Interviewer: What surface of the target does this antibody cover?

Designer: A patch of loops on a THAP-type domain-containing protein from Aculeata. Every structure and outcome here comes from computation, with nothing measured at the bench.

Interviewer: The target sequence is: MTRYCYVCHVEQSVQNSHFIFHRIPSNPDRRKKWLEVLKKEKFNGVVCSQHFKPEDYRKLCDKQLLKPEAIPSLNIQ

The starting antibody Fv, numbered sequentially along each chain, is: VH: EVQLVQSGAEVKKPGSSVKVSCKASGYTSRRIFIHWVRQAPGQGLEWIGEIALEDGDTKYNQKFKDRATLTVDKSTSTAYMELSSLRSEDTAVYYCARSEVSESGPVLDVWGQGTLVTVSS VL: DIQMTQSPSSVSASVGDRVTITCKASQSISSYLAWYQQKPGKSPKLLIYKGGNLQSGVPSRFSDSGSGTDFTLTISSLQPEDFATYFCQQYLNTPFTFGGGTKVEIK

In silico complex, binder last:
């Protein structure tokens, strides 16, 4: 199943392996914040790393993890 | 080979509305978005908005959000753009164009033939 | 909104000339830029997208360069069918925005 970023429509593929594709959180409070910035009532897809600031990521050995409070913010409109 | 065929030219009075259709045909295995772009005589191109053909999800240029409505009829693979409260400056050729989900992002690779909308008293 | 400034607005050229068109974005658009060709009375036609990807059927005399804010379309040896208006377009962020166009005319 091919996933694509809801915001920019870029497909998850080996050509785009440098991007990380994040599912909307399952936690209700964090999920609601994403829905608000995405202007959606329902959404069960992904947003790619291009839409998150570098500081939204945990800096330890696991470079694929967002901080709990991270919300998509870059180039959202 | 995907094709986009638009409805015919329209002449409208100020204050009225216009609804332009865009029928998509041809096979694709990818998700498709229909974009609307207009071009006033002798002018450049202006993006109005986009709509997902599969589920009707929309994004609008804020300039048009209060007057433009994008819809789809999934059973006929037809997208519609309705523009209300028409003014003379809305006189333009209105294009539909498609993008597919891809590794490269949403390029407008297939365009309809255009629909001239003329707004005059 | 991301403003796209395209230059020149027109150029007069002869068959065989090298033609260069520039496009500048008001903020970085990474490589999310497309070039379109439009002939009078016709729809735009996609030429190039995302950093040098030629659309199928587009001749190799068309190329582009640039990343970030400054982009260039080059026609290495102008042919009679290349006399047209060319537009750049950013597709990083909505609303998608176009340059003002460059009309390539016969000298």
């Amino acid at each position: 199943m091919t996933r694509y970023c809801y915001v920019c429509h870029v497909e998850q593929s080996v050509q785009n392996s440098h991007f990380i594709f994040h599912r909307i959180p399952s936690n209700p409070d964090r999920r609601k914040k994403w829905l608000e910035v995405l202007k959606k009532e329902k959404f069960n897809g992904v947003v790619c790393s291009q839409h998150f600031k570098p500081e939204d990521y945990r800096k330890l050995c696991d470079k694929q993890l967002l901080k709990p409070e991270a919300i998509p913010s870059l180039n959202i409109q | 080979e995907v094709q986009l065929v638009q409805s015919g030219a329209e002449v409208k009075k100020p204050g009225s509305s216009v609804k332009v259709s865009c029928k998509a045909s041809g096979y694709t295995s990818r998700r498709i978005f229909i974009h609307w772009v207009r071009q006033a005589p002798g002018q450049g191109l202006e993006w109005i908005g986009e709509i997902a053909l599969e589920d009707g999800d929309t994004k609008y240029n804020q300039k048009f959000k209060d007057r433009a409505t994008l819809t789809v009829d999934k059973s006929t693979s037809t997208a519609y753009m309705e523009l209300s409260s028409l003014r003379s400056e809305d006189t333009a050729v209105y294009y539909c164009a498609r993008s597919e989900v891809s590794e490269s992002g949403p390029v407008l690779d297939v365009w309809g033939q255009g629909t001239l909308v003329t707004v005059s008293s | 909104d991301i403003q796209m400034t395209q230059s020149p607005s027109s150029v007069s050229a002869s068959v065989g000339d090298r033609v260069t068109i520039t496009c500048k974005a008001s903020q970085s658009i990474s490589s999310y830029l497309a070039w379109y060709q439009q002939k009078p009375g016709k729809s735009p036609k996609l030429l190039i997208y995302k950093g040098g990807n030629l659309q199928s059927g587009v001749p190799s005399r068309f190329s582009d360069s640039g990343s970030g804010t400054d982009f260039t379309l080059t026609i290495s040896s102008l042919q009679p069918e290349d006399f047209a208006t060319y537009f750049c377009q950013q597709y990083l962020n909505t609303p998608f925005t176009f340059g003002g166009g460059t009309k390539v005319e016969i000298k």

We'll call the best design so far the template. My colleague thinks light-chain S28D weakens binding. Is that true?

Designer: Ser28 has no stable contact with the target. No, predicted binding is comparable, so the template stays. Aspartate finds no partner either, which probably explains it.

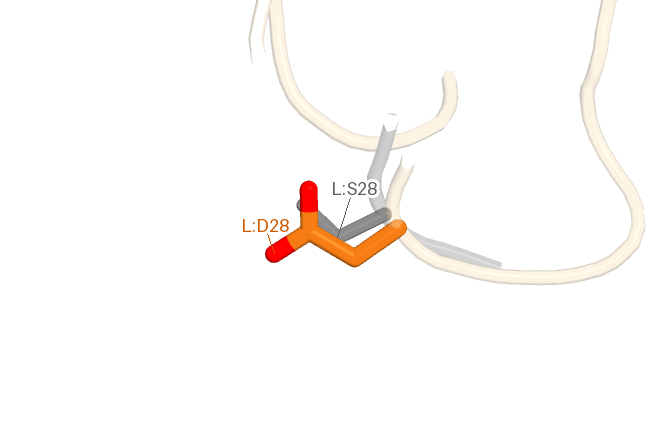
Light-chain S28D, with the old side chain gray and the new one orange; target residues, blue in these close-ups, are too distant to appear. Dashes in these pictures mark polar contacts in a single prediction; only those that persist from model to model count as bonds in the text.

Interviewer: Suppose we introduce light-chain N93S. What happens to binding?

Designer: Asn93 rests against target Asn75 and Gln77. Predicted binding increases, and this becomes the template. Serine keeps only the Asn75 contact; a shorter polar side chain may fit more comfortably.

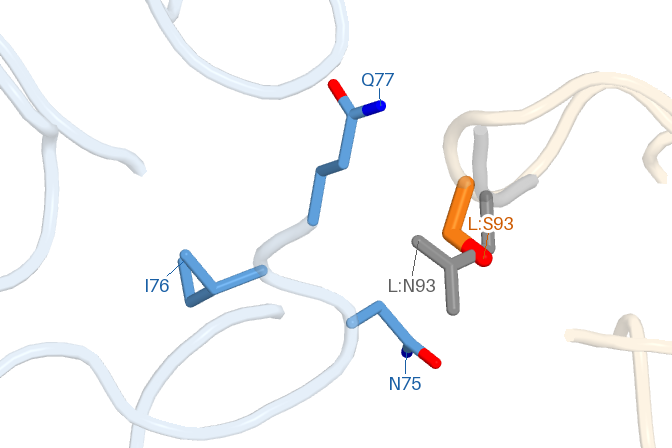
Light-chain N93S beside target Asn75, Ile76 and Gln77.

Interviewer: Rate heavy-chain S102G: helps, hurts, or neutral?

Designer: Ser102 forms a backbone-to-backbone hydrogen bond with target Glu11. The mutation hurts in the prediction. Glycine keeps that bond and adds one to target His9, but heavy-chain Glu103 loses its bond to target Ser13. Glycine's flexibility may loosen the loop.

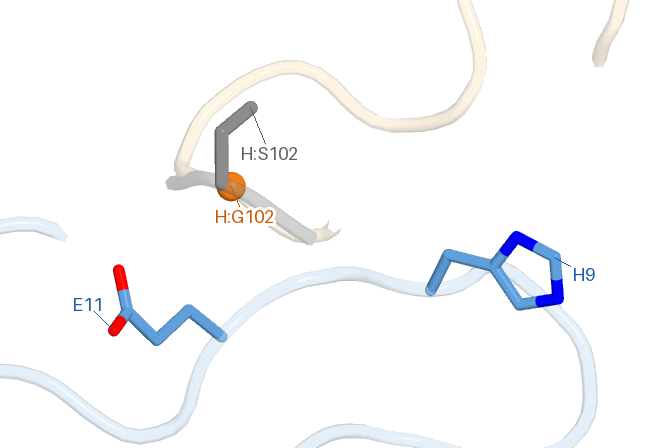
Heavy-chain S102G with target His9 and Glu11.

Interviewer: Would heavy-chain S104K bind more weakly than the template, or more strongly?

Designer: Ser104 makes no lasting target contact. More weakly, the prediction says. Lysine gains no contact, and neighboring Glu103 again loses its bond to target Ser13, suggesting an indirect effect on loop shape.

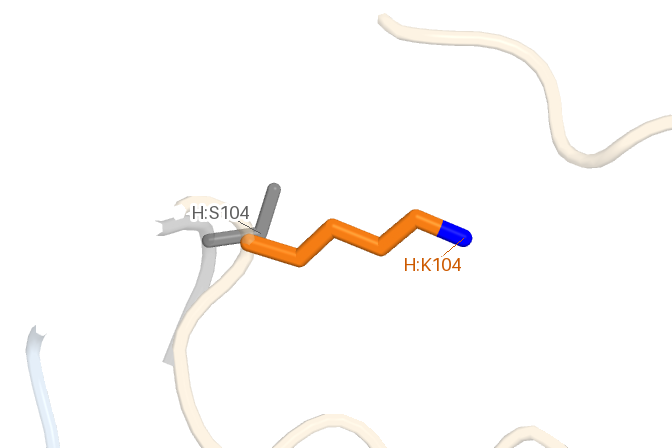
Heavy-chain S104K, with no target residue near enough to draw.

Interviewer: Is heavy-chain S102Y deleterious?

Designer: This is the serine whose backbone pairs with target Glu11. Yes, it is predicted to be severely deleterious. No reliable binding arrangement emerges; perhaps an aromatic ring cannot fit where the backbones meet.

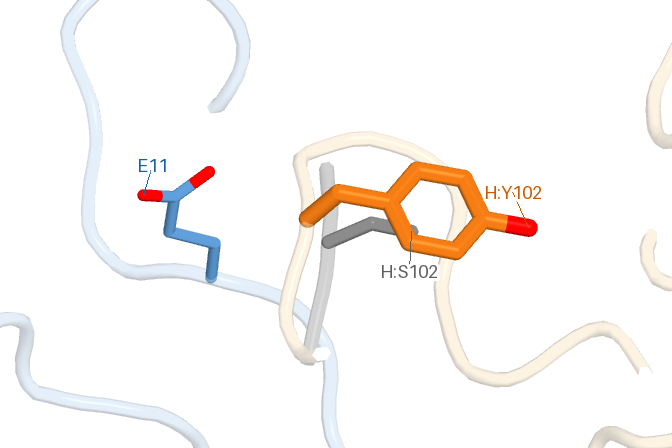
Heavy-chain S102Y near target Glu11.

Interviewer: Does heavy-chain A52L/E54D/V101L enhance binding?

Designer: Ala52 and Glu54 lack steady partners, while Val101 lies against target Tyr4 and Glu11. No, it reduces predicted binding. Leu52 grazes target Tyr4, Asp54 stays unengaged, and Leu101 keeps valine's contacts. Heavy-chain Asp57 loses its hydrogen bond to target Tyr6, which may outweigh new contacts with target His9 and Asn75. This step alone cannot single out a mutation.

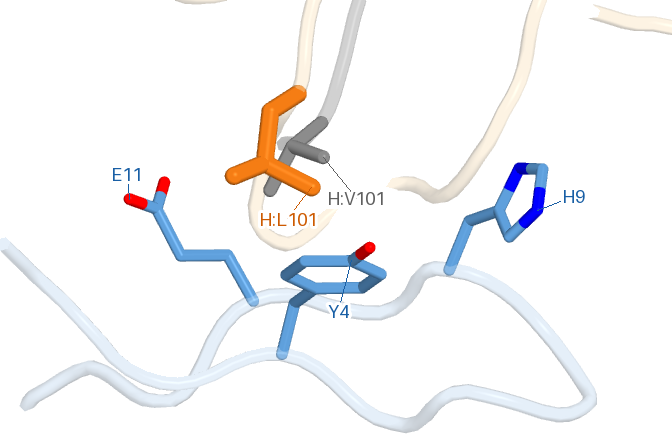
Heavy-chain V101L with target Tyr4, His9 and Glu11.

Interviewer: My colleague expects heavy-chain V101L alone to bind more poorly. Do you agree?

Designer: Valine, again, touches target Tyr4 and Glu11. No, computed binding is comparable, and the template keeps valine. Leucine covers the same residues, so the previous loss probably involves one or both of the other mutations.

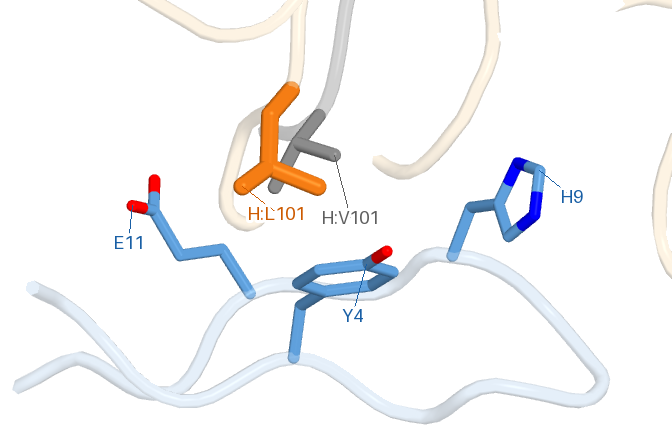
Heavy-chain V101L alone, beside target Tyr4, His9 and Glu11.

Interviewer: What happens if we introduce light-chain L92G?

Designer: Leu92 leans on target Asn75. Predicted binding stays put, as does the template. Glycine only brushes that asparagine, so leucine's greasy contact with a polar residue seems to contribute little.

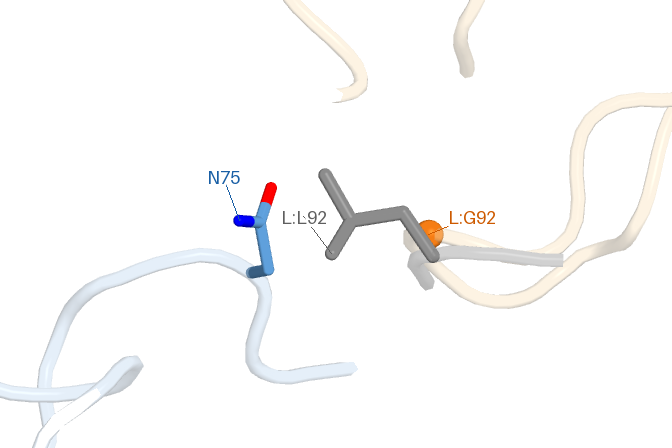
Light-chain L92G near target Asn75.

Interviewer: Does heavy-chain K59A help, hurt, or do neither?

Designer: Lys59 hydrogen-bonds to the backbone of target Tyr6 and Val7 and lies along that tyrosine. The mutation hurts badly in the prediction, leaving no dependable docking. Alanine has neither the reach nor the amino group for those bonds, which is the likely cause.

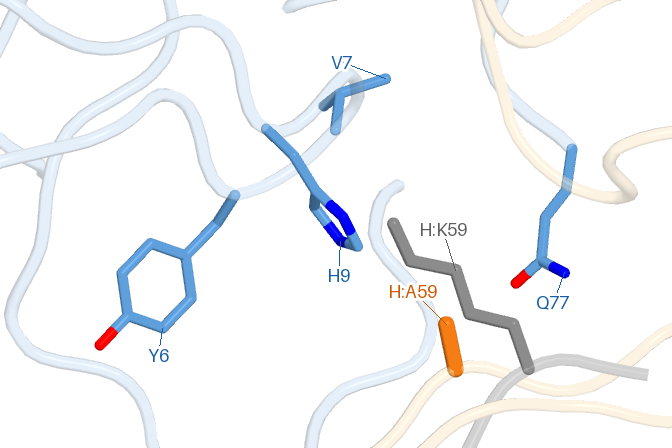
Heavy-chain K59A with target Tyr6, Val7, His9 and Gln77.

Interviewer: Would heavy-chain S102W make binding weaker or stronger?

Designer: Ser102 still pairs with the backbone of target Glu11. Predicted binding is far weaker, and the antibody's placement becomes uncertain. With glycine and tyrosine also faring poorly, this position seems to need a small residue that still restrains the backbone.

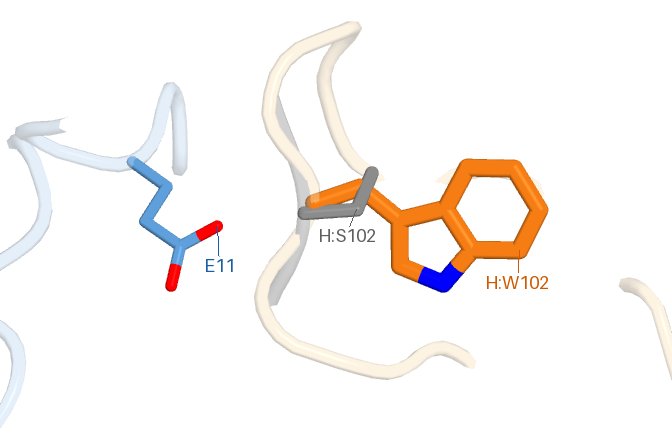
Heavy-chain S102W near target Glu11.

Interviewer: Is heavy-chain R31K with light-chain L92S/T94L deleterious?

Designer: Arg31 touches target Tyr4, Leu92 touches target Asn75, and Thr94 sits against and hydrogen-bonds to target Gln77. No, it is predicted to be neutral, and the template stands. Lys31 keeps its contact and adds a hydrogen bond, Ser92 hardly reaches its partner, and Leu94 keeps contact but loses the bond. Gains and losses may cancel.

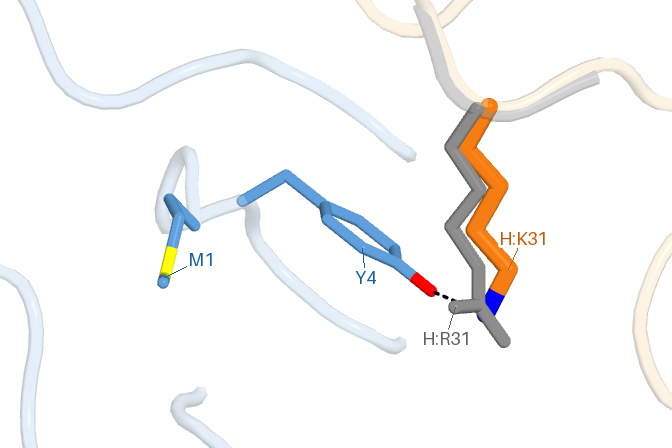
Heavy-chain R31K with target Met1 and Tyr4.

Interviewer: Does light-chain Y32Q enhance binding?

Designer: Tyr32 presses against target Val10 and Gln50, hydrogen-bonding to the latter. No, predicted binding drops sharply, with no trustworthy complex to inspect. Glutamine can form hydrogen bonds, but probably cannot replace the ring's broad packing surface.

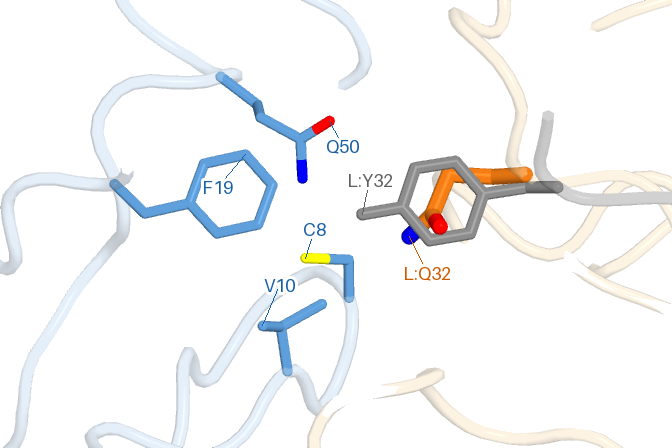
Light-chain Y32Q among target Cys8, Val10, Phe19 and Gln50.

Interviewer: My colleague suspects heavy-chain E50D binds more poorly than the template. Your opinion?

Designer: Glu50 hydrogen-bonds to target His9. Yes, the prediction agrees. Aspartate, one carbon shorter, scarcely reaches the histidine. Heavy-chain Lys59 switches to that histidine from the backbone of target Tyr6 and Val7, and heavy-chain Asp57 loses its bond to target Tyr6. Glutamate's length apparently keeps this network organized.

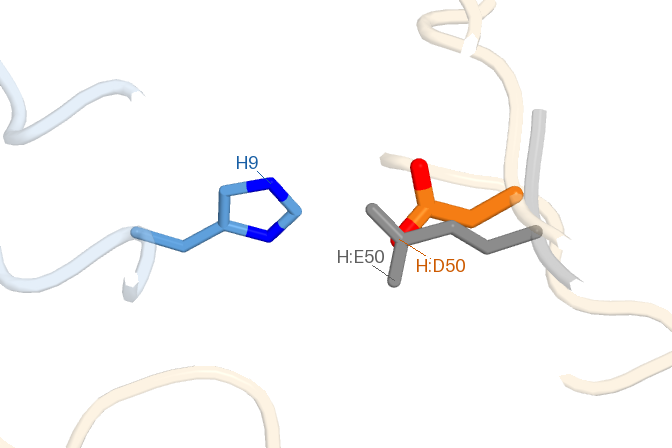
Heavy-chain E50D beside target His9.

Interviewer: Say we introduce heavy-chain E103N. What does binding do?

Designer: Glu103 hydrogen-bonds to target Ser13, touches target Gln15, and has a backbone hydrogen bond with target Asn16. Modelled binding holds steady, so the template is unchanged. Asparagine preserves those contacts and adds a bond to Gln15, suggesting that polarity suffices without charge.

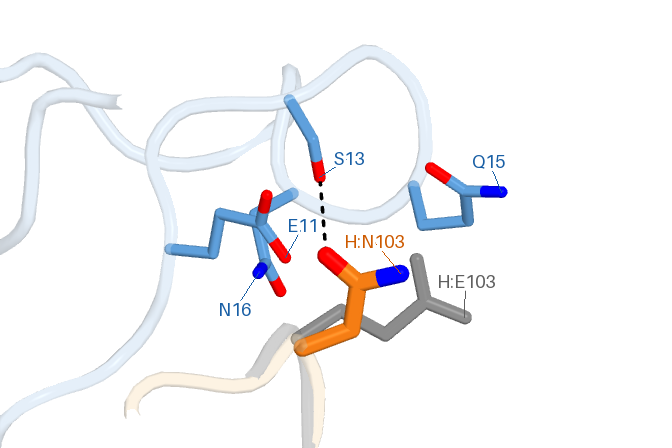
Heavy-chain E103N with target Glu11, Ser13, Gln15 and Asn16.

Interviewer: Rate heavy-chain D55N/V101P with light-chain L92S: helps, hurts, or neutral?

Designer: Asp55 has no regular partner, Val101 meets target Tyr4 and Glu11, and Leu92 meets target Asn75. The combination helps greatly in the prediction and becomes the template. Asn55 remains unengaged, Pro101 nestles against target Tyr4 and His9, and Ser92 skims target Cys8 and Asn75. Proline may stiffen the loop in a shape suited to backbone pairing, but no step isolates any of these mutations, so the credit belongs to the set.

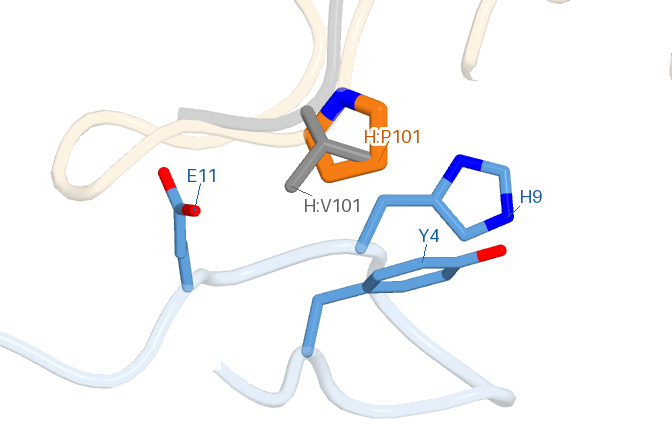
Heavy-chain V101P with target Tyr4, His9 and Glu11.

Interviewer: Which design comes out best overall?

Designer: The one carrying heavy-chain D55N/V101P and light-chain L92S/N93S. It has a confidently modelled interface and is predicted to bind far better than the start. Its sequence is: VH: EVQLVQSGAEVKKPGSSVKVSCKASGYTSRRIFIHWVRQAPGQGLEWIGEIALENGDTKYNQKFKDRATLTVDKSTSTAYMELSSLRSEDTAVYYCARSEPSESGPVLDVWGQGTLVTVSS VL: DIQMTQSPSSVSASVGDRVTITCKASQSISSYLAWYQQKPGKSPKLLIYKGGNLQSGVPSRFSDSGSGTDFTLTISSLQPEDFATYFCQQYSSTPFTFGGGTKVEIK

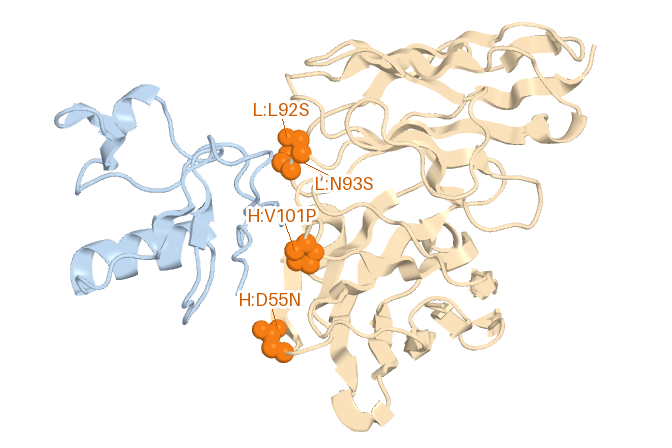
The whole final complex, with the target pale blue, the binder pale orange, and side chains that differ from the start as orange spheres.

Interviewer: So what does this target want from a binder?

Designer: The predictions favor long, charged side chains around target Tyr6, Val7 and His9: heavy-chain Lys59 and Glu50, alongside Asp57, which also forms a salt bridge with target Lys40. They favor aromatic light-chain Tyr32 against target Val10 and Gln50. Heavy-chain Phe33 covers target Tyr4 and His9, though no step varies it.

In the third heavy-chain binding loop, they favor small Ser102 pairing with the target backbone and a polar residue at 103, with Pro101 as part of the best combination. Near target Asn75, light-chain position 93 prefers serine to asparagine, and 92 needs no bulk.

They argue against shortening heavy-chain Glu50 or Lys59, removing the ring of light-chain Tyr32, placing glycine or a large aromatic at heavy-chain 102, or putting lysine at heavy-chain 104.